# Designing a minibinder against Streptomyces HPr

The target is the phosphocarrier protein HPr from an unclassified Streptomyces.

Target sequence: MPERHATVLCSQGLHARPAAAFARAAAETSHRITVRRTDGNPVSGSSTLMLMSLGLKEGEQVVLASDDETAGPALDHLAALLATELDGQ

Starting binder: MSSSSSLDELLKMLEEMVEDGELDEEVFELFREFLRSFFESYRDRGDEEGRKEAERLLRRLIKSLKEDYKKYPDDYREALKEDIERLRR

Predicted starting complex, target first:
Amino acid sequence: MPERHATVLCSQGLHARPAAAFARAAAETSHRITVRRTDGNPVSGSSTLMLMSLGLKEGEQVVLASDDETAGPALDHLAALLATELDGQ
Amino acid sequence: MSSSSSLDELLKMLEEMVEDGELDEEVFELFREFLRSFFESYRDRGDEEGRKEAERLLRRLIKSLKEDYKKYPDDYREALKEDIERLRR
Repeated sequence: MPERHATVLCSQGLHARPAAAFARAAAETSHRITVRRTDGNPVSGSSTLMLMSLGLKEGEQVVLASDDETAGPALDHLAALLATELDGQ
Repeated sequence: MSSSSSLDELLKMLEEMVEDGELDEEVFELFREFLRSFFESYRDRGDEEGRKEAERLLRRLIKSLKEDYKKYPDDYREALKEDIERLRR
């Protein structure tokens, strides 16, 4: 079960707009992507509301995962997105 | 099984916000649609532990709406519409 650790670098945290951008990217991978806080339970990476529910702020770490052994490149891409503002800029 | 009682509790929280003028009725109806579809998806998968954790996160998100909704009302509306569409697939 591949995993990637990432840090949220969105300056306002993973609020509605960046969460929506991430969820769209995750849905487009065709892998089942999950996101969790380091000591929390996972939520669907393609649900904007559930991503927002994690309350992730700038500088906080998450774990991205999939039950698909081939998802490594998709997870790398998604992790890199978290290092951006994710609001179309 | 506690899915219906959990949904009723979350909807009651949202109804109180509508009555207090803190959430508009259109967004309330979108939340209701999202919550119904969301809990139905967990029932279909039989993932009770995941559903309980998602419920806790949703309760936290809904509590935060009192402060956050006014800042980003259009973003919440768009997020709800997208999540509902993804759940219907």

All structures and binding effects described here are predicted by computation, and none has been measured.

1. Q: Binder Leu57, in helix 3, rests against the target's Met50, Ser53 and Leu54, and its neighbor Leu58 also touches Met50. What do Leu57Met and Leu58Phe do together?

A: The variant ranks far lower than the starting design, which remains the current lead. No reliable bound arrangement emerges. Both replacements are hydrophobic, so the packing around target Met50 may be sensitive to shape, though neither change can be blamed alone.

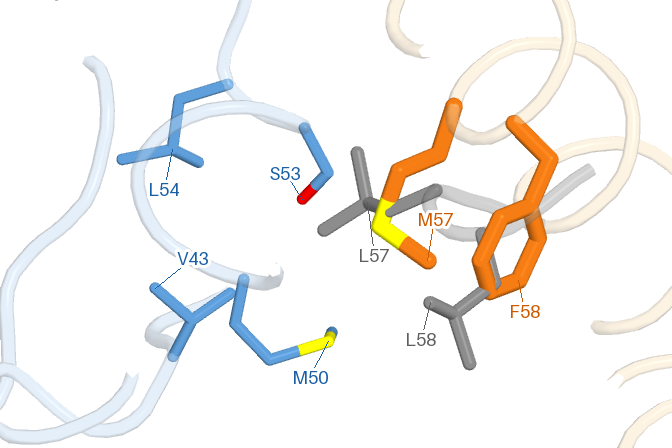
Leu57Met and Leu58Phe near target Val43, Met50, Ser53 and Leu54, with old side chains in gray, new ones in orange and target residues in blue. In every panel, a dashed line is a polar contact in that particular model; only those that persist from model to model count as bonds in the text.

2. Q: Binder Arg60, in helix 3, hydrogen-bonds to the backbone of target Ser53 and Leu54. Asp83, in helix 4, hydrogen-bonds to target Ser47 and the backbone of Thr48 and Leu49. How do Arg60His and Asp83Gln fare?

A: Predicted binding is much weaker, and the binder cannot be placed with confidence. Histidine lacks arginine's reach, while glutamine is longer than aspartate and uncharged. Either could disrupt the hydrogen bonds.

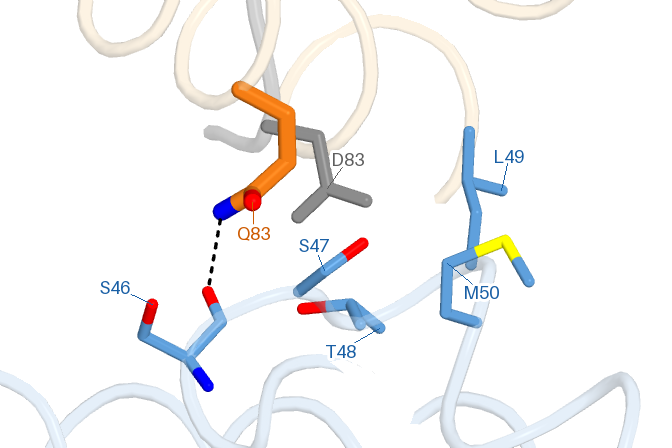
Asp83Gln with target Ser46, Ser47, Thr48, Leu49 and Met50.

3. Q: Binder Glu67, in helix 3, has no consistent contact with the target. What is the effect of Glu67Gly?

A: The change is expected to hurt badly, and the binding position becomes uncertain. Contacts do not explain this. Glycine makes a backbone more flexible and may destabilize a helix that carries several interface residues.

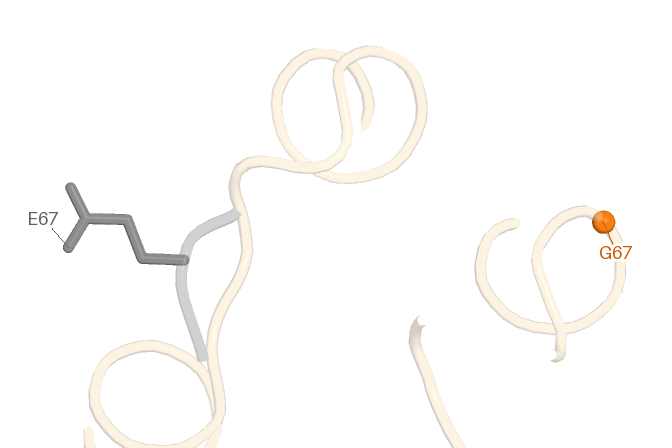
Glu67Gly, laid onto the earlier design's pose, with no target residue close enough to draw.

4. Q: Binder Leu57 touches target Met50, Ser53 and Leu54, while Asp83 hydrogen-bonds along target Ser47 to Leu49. What follows from Leu57Gln with Asp83Thr?

A: This pair ranks far below the current lead and yields no dependable complex. Glutamine puts a polar group on a largely hydrophobic patch, and threonine lacks the carboxylate that accepts several hydrogen bonds at once. Either or both could be responsible.

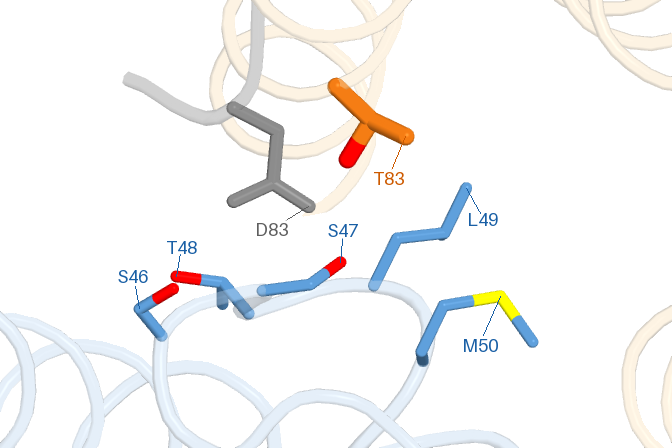
Asp83Thr with target Ser46, Ser47, Thr48, Leu49 and Met50.

5. Q: What happens with Leu57Arg alone, replacing the binder leucine that lies against target Met50, Ser53 and Leu54?

A: Predicted binding is weaker. The arginine still touches target Ser53 and Leu54 and hydrogen-bonds to the backbone of Asn41, but it leaves Met50. Binder Arg60 also loses both backbone hydrogen bonds. The new bond apparently does not make up for the leucine's fit.

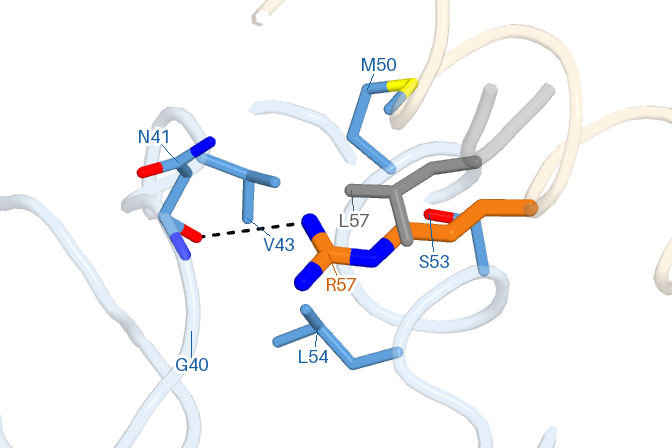
Leu57Arg with target Gly40, Asn41, Val43, Met50, Ser53 and Leu54.

6. Q: Binder Glu49, in helix 3, makes no lasting contact with the target. How does Glu49Ala compare?

A: It ranks higher and becomes the current lead. The alanine only grazes target Asn41. Farther along the binder, Asp68 gains a hydrogen bond to target His15, and Tyr72 comes to rest against the same histidine. The benefit may be indirect: alanine favors helices and could help the binder settle differently.

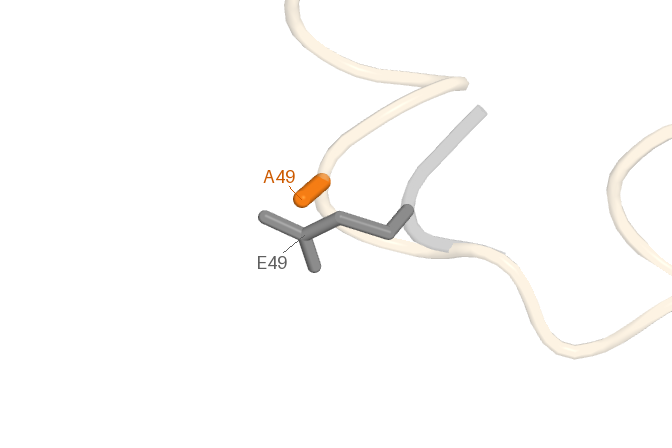
Glu49Ala, with no target residue near enough to be shown.

7. Q: In the new lead, binder Arg60 hydrogen-bonds to the backbone of target Ser53. What does Arg60Asn do?

A: Predicted binding falls sharply. The shorter asparagine holds no consistent contact, and target Leu49 loses binder Phe31 while gaining Ala79. Arginine's length or charge may suit this edge of the interface.

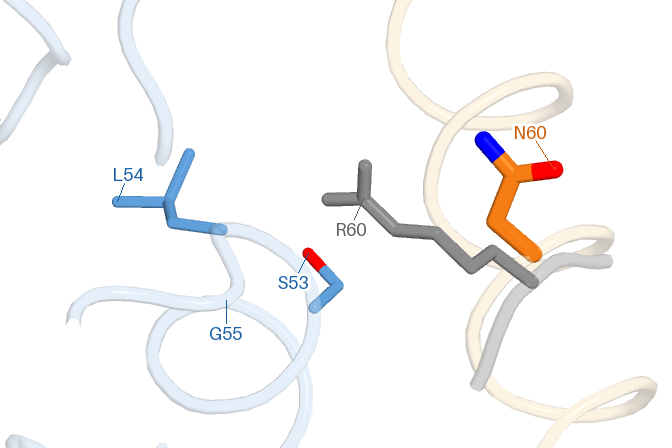
Arg60Asn with target Ser53, Leu54 and Gly55.

8. Q: Binder Asp68, in helix 3, touches target His15 and hydrogen-bonds to it. What is the result of Asp68His?

A: The variant ranks much lower, with no trustworthy placement on the target. A carboxylate is a good partner for a histidine's ring NH, and a second, bulky ring may fit poorly in its place.

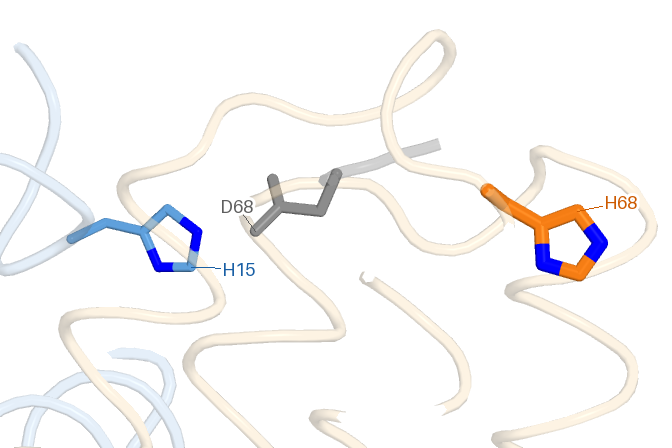
Asp68His, laid onto the earlier design's pose, beside target His15.

9. Q: Binder Leu57 still meets target Met50, Ser53 and Leu54. How does Leu57Trp fare?

A: It is expected to hurt greatly. Tryptophan keeps target Ser53 and Leu54 and reaches Arg37, but loses Met50. In helix 4, binder Glu82 loses its salt bridge to target Arg24, and Arg86 parts from target Ala27. The large ring probably shifts the binder as a whole.

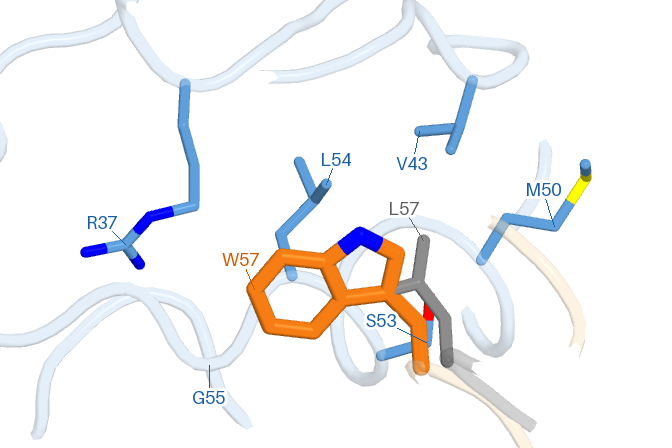
Leu57Trp with target Arg37, Val43, Met50, Ser53, Leu54 and Gly55.

10. Q: Binder Leu65, in helix 3, has no regular target contact, and Tyr72, in the following loop, lies against target His15 and Ala16. What do Leu65Val and Tyr72Glu do together?

A: Predicted binding is stronger, so both changes join Glu49Ala in the current lead. Glu72 keeps the tyrosine's contacts and adds hydrogen bonds to target His15 and the backbone of Ala16 and Arg17. Binder Tyr76 gains target Ala16, while binder Asp68 leaves His15 and Phe31 leaves target Leu49.

Target Ala16 and Arg17 begin a helix, where exposed backbone NH groups welcome a negative charge. That makes Glu72 a plausible source of the gain, but Val65, which still makes no regular contact, is never tested separately.

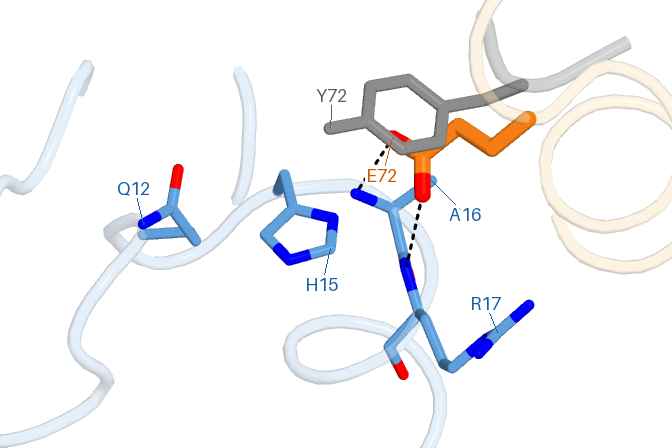
Tyr72Glu with target Gln12, His15, Ala16 and Arg17.

11. Q: In this lead, binder Leu57 touches target Met50 and Ser53. What does Leu57Arg do in this setting?

A: The variant ranks lower. Arginine again bonds to the backbone of target Asn41 and touches Ser53 and Leu54 at the expense of Met50. Binder Phe31 regains target Leu49, but Tyr76 loses target Ala16. A long, charged side chain seems a poor substitute for compact hydrophobic packing.

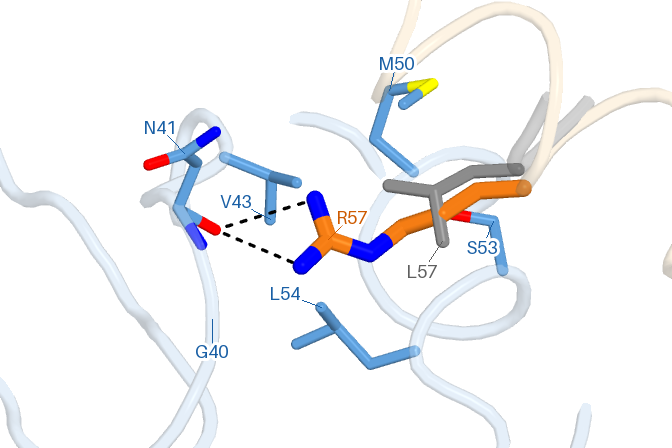
Leu57Arg with target Gly40, Asn41, Val43, Met50, Ser53 and Leu54.

12. Q: What about Leu57Phe, which puts an aromatic ring in place of the binder leucine touching target Met50 and Ser53?

A: Predicted binding is far weaker. Phenylalanine keeps both contacts, and binder Arg60 settles against Ser53. However, binder Leu58 loses target Met50, and Leu61 loses target Leu49 and Met52. The ring may hold its neighbors away from the surface, suggesting that position 57 needs leucine's size and shape as well as its hydrophobicity.

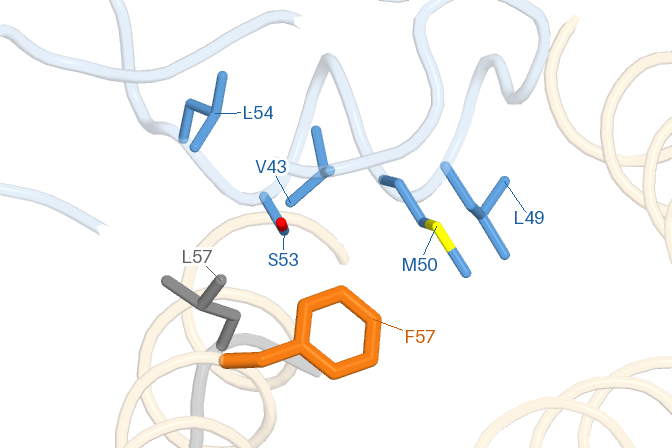
Leu57Phe with target Val43, Leu49, Met50, Ser53 and Leu54.

13. Q: Binder Arg60 now only brushes target Ser53. What is the effect of Arg60Asn here?

A: The change is expected to hurt, though less than in the earlier lead. Asparagine makes no consistent contact, but so small a loss hardly explains the result. Asparagine is less favorable in helices than arginine, which may contribute.

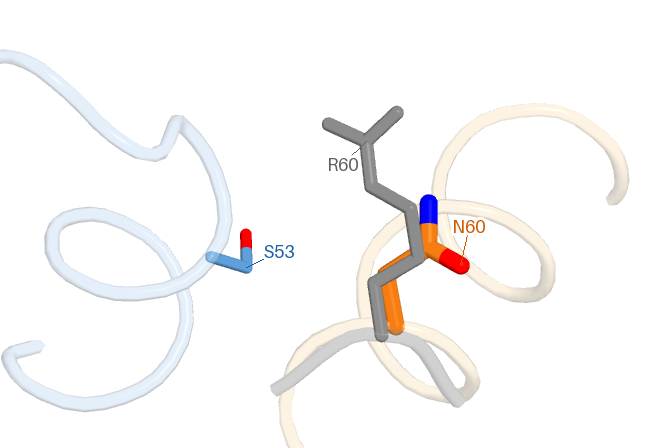
Arg60Asn beside target Ser53.

14. Q: Binder Asp75, in helix 4, lies against target Arg17 and forms a salt bridge with it, while Arg60 brushes target Ser53. How does Arg60Asn fare alongside Asp75Glu?

A: Together they rank far lower. Asn60 now touches Ser53 and hydrogen-bonds to its backbone, and binder Asp68 returns to target His15. Glu75 touches Arg17 without the salt bridge, and binder Leu58 and Leu61 lose target Met50 and Met52, respectively. Since Arg60Asn alone costs less in this lead, the longer acid probably adds to the damage, perhaps by misplacing its charge.

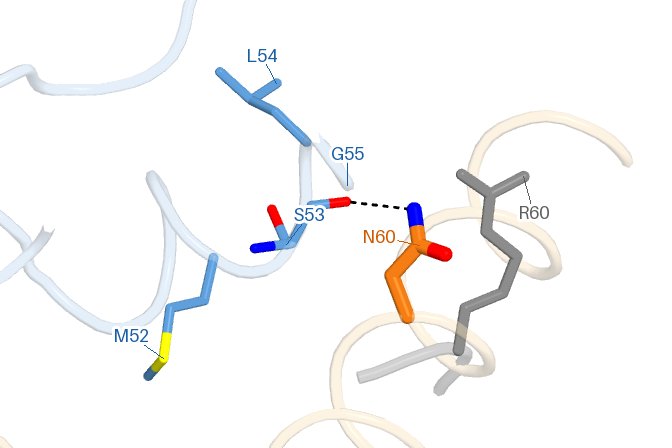
Arg60Asn with target Met52, Ser53, Leu54 and Gly55.

15. Q: Binder Lys12, in helix 1, has no sustained target contact. Arg86, in helix 4, touches target Ala27 and Ser46 and hydrogen-bonds to the Ser46 backbone. What do Lys12Arg and Arg86Lys do?

A: Predicted binding weakens greatly, although both charges are preserved. Lys86 still touches Ser46 but loses the hydrogen bond and Ala27, while Arg12 makes no sustained contact. Losing the broad guanidinium group at 86 is the likelier cause, though the changes are not separated.

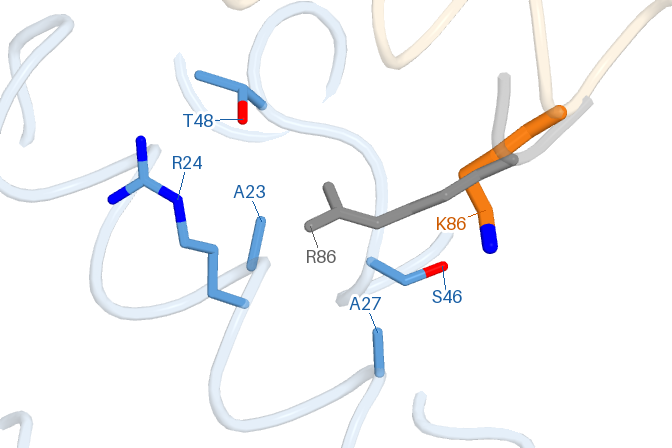
Arg86Lys with target Ala23, Arg24, Ala27, Ser46 and Thr48.

16. Q: Binder Leu80, in helix 4, sits against target Leu49. What follows from Leu80Asn?

A: The variant ranks far below the current lead, and no convincing complex is predicted. A polar amide probably spoils the hydrophobic pocket around target Leu49 and may also loosen the binder's core.

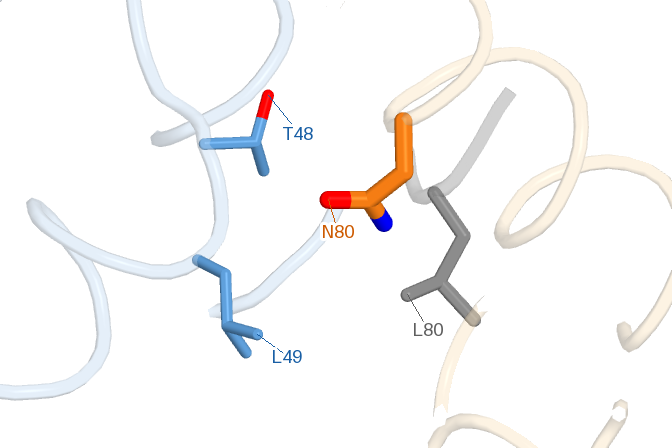
Leu80Asn with target Thr48 and Leu49.

The best design overall is variant 10, carrying Glu49Ala, Leu65Val and Tyr72Glu. It ranks far higher than the starting design, and its interface is predicted with confidence.

Final binder: MSSSSSLDELLKMLEEMVEDGELDEEVFELFREFLRSFFESYRDRGDEAGRKEAERLLRRLIKSVKEDYKKEPDDYREALKEDIERLRR

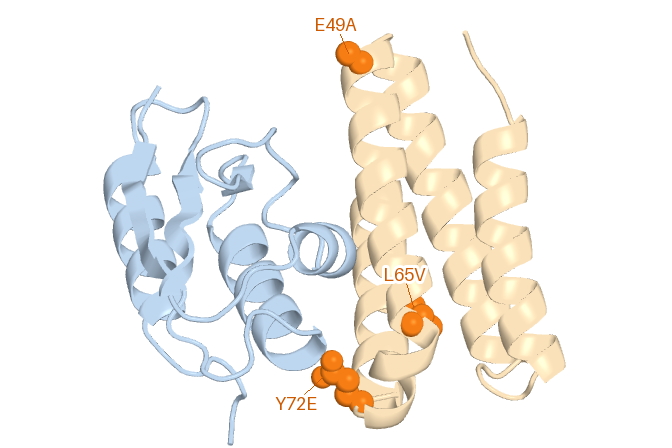
The whole final complex, with the target in pale blue, the binder in pale orange and side chains that differ from the start as orange spheres.

The predictions favor a closely fitted hydrophobic surface over the target's Leu49, Met50 and Met52. Binder Phe34, Leu61 and Leu80 surround Leu49; Phe38, Leu57 and Leu58 cover Met50; and Leu61 and Tyr76 meet Met52. Leucine outranks every replacement tried at 57 and 80.

Around this patch, the modelled interface favors well-placed acids: binder Glu72 at target His15 and the Ala16–Arg17 backbone, Asp75 at Arg17, Glu82 at Arg24, and Asp83 along Ser47 to Leu49. Arginine is favored at binder positions 60, near target Ser53, and 86, at the Ser46 backbone. The support for 72, 75, 83 and 86 comes from paired changes, and that for 82 from contacts alone.

Within binder helix 3, the predictions favor alanine over glutamate at 49. They argue against glycine at 67, histidine at 68, aromatic or charged side chains at 57 and a polar one at 80, and against assuming that a replacement with the same charge will keep the same bonds.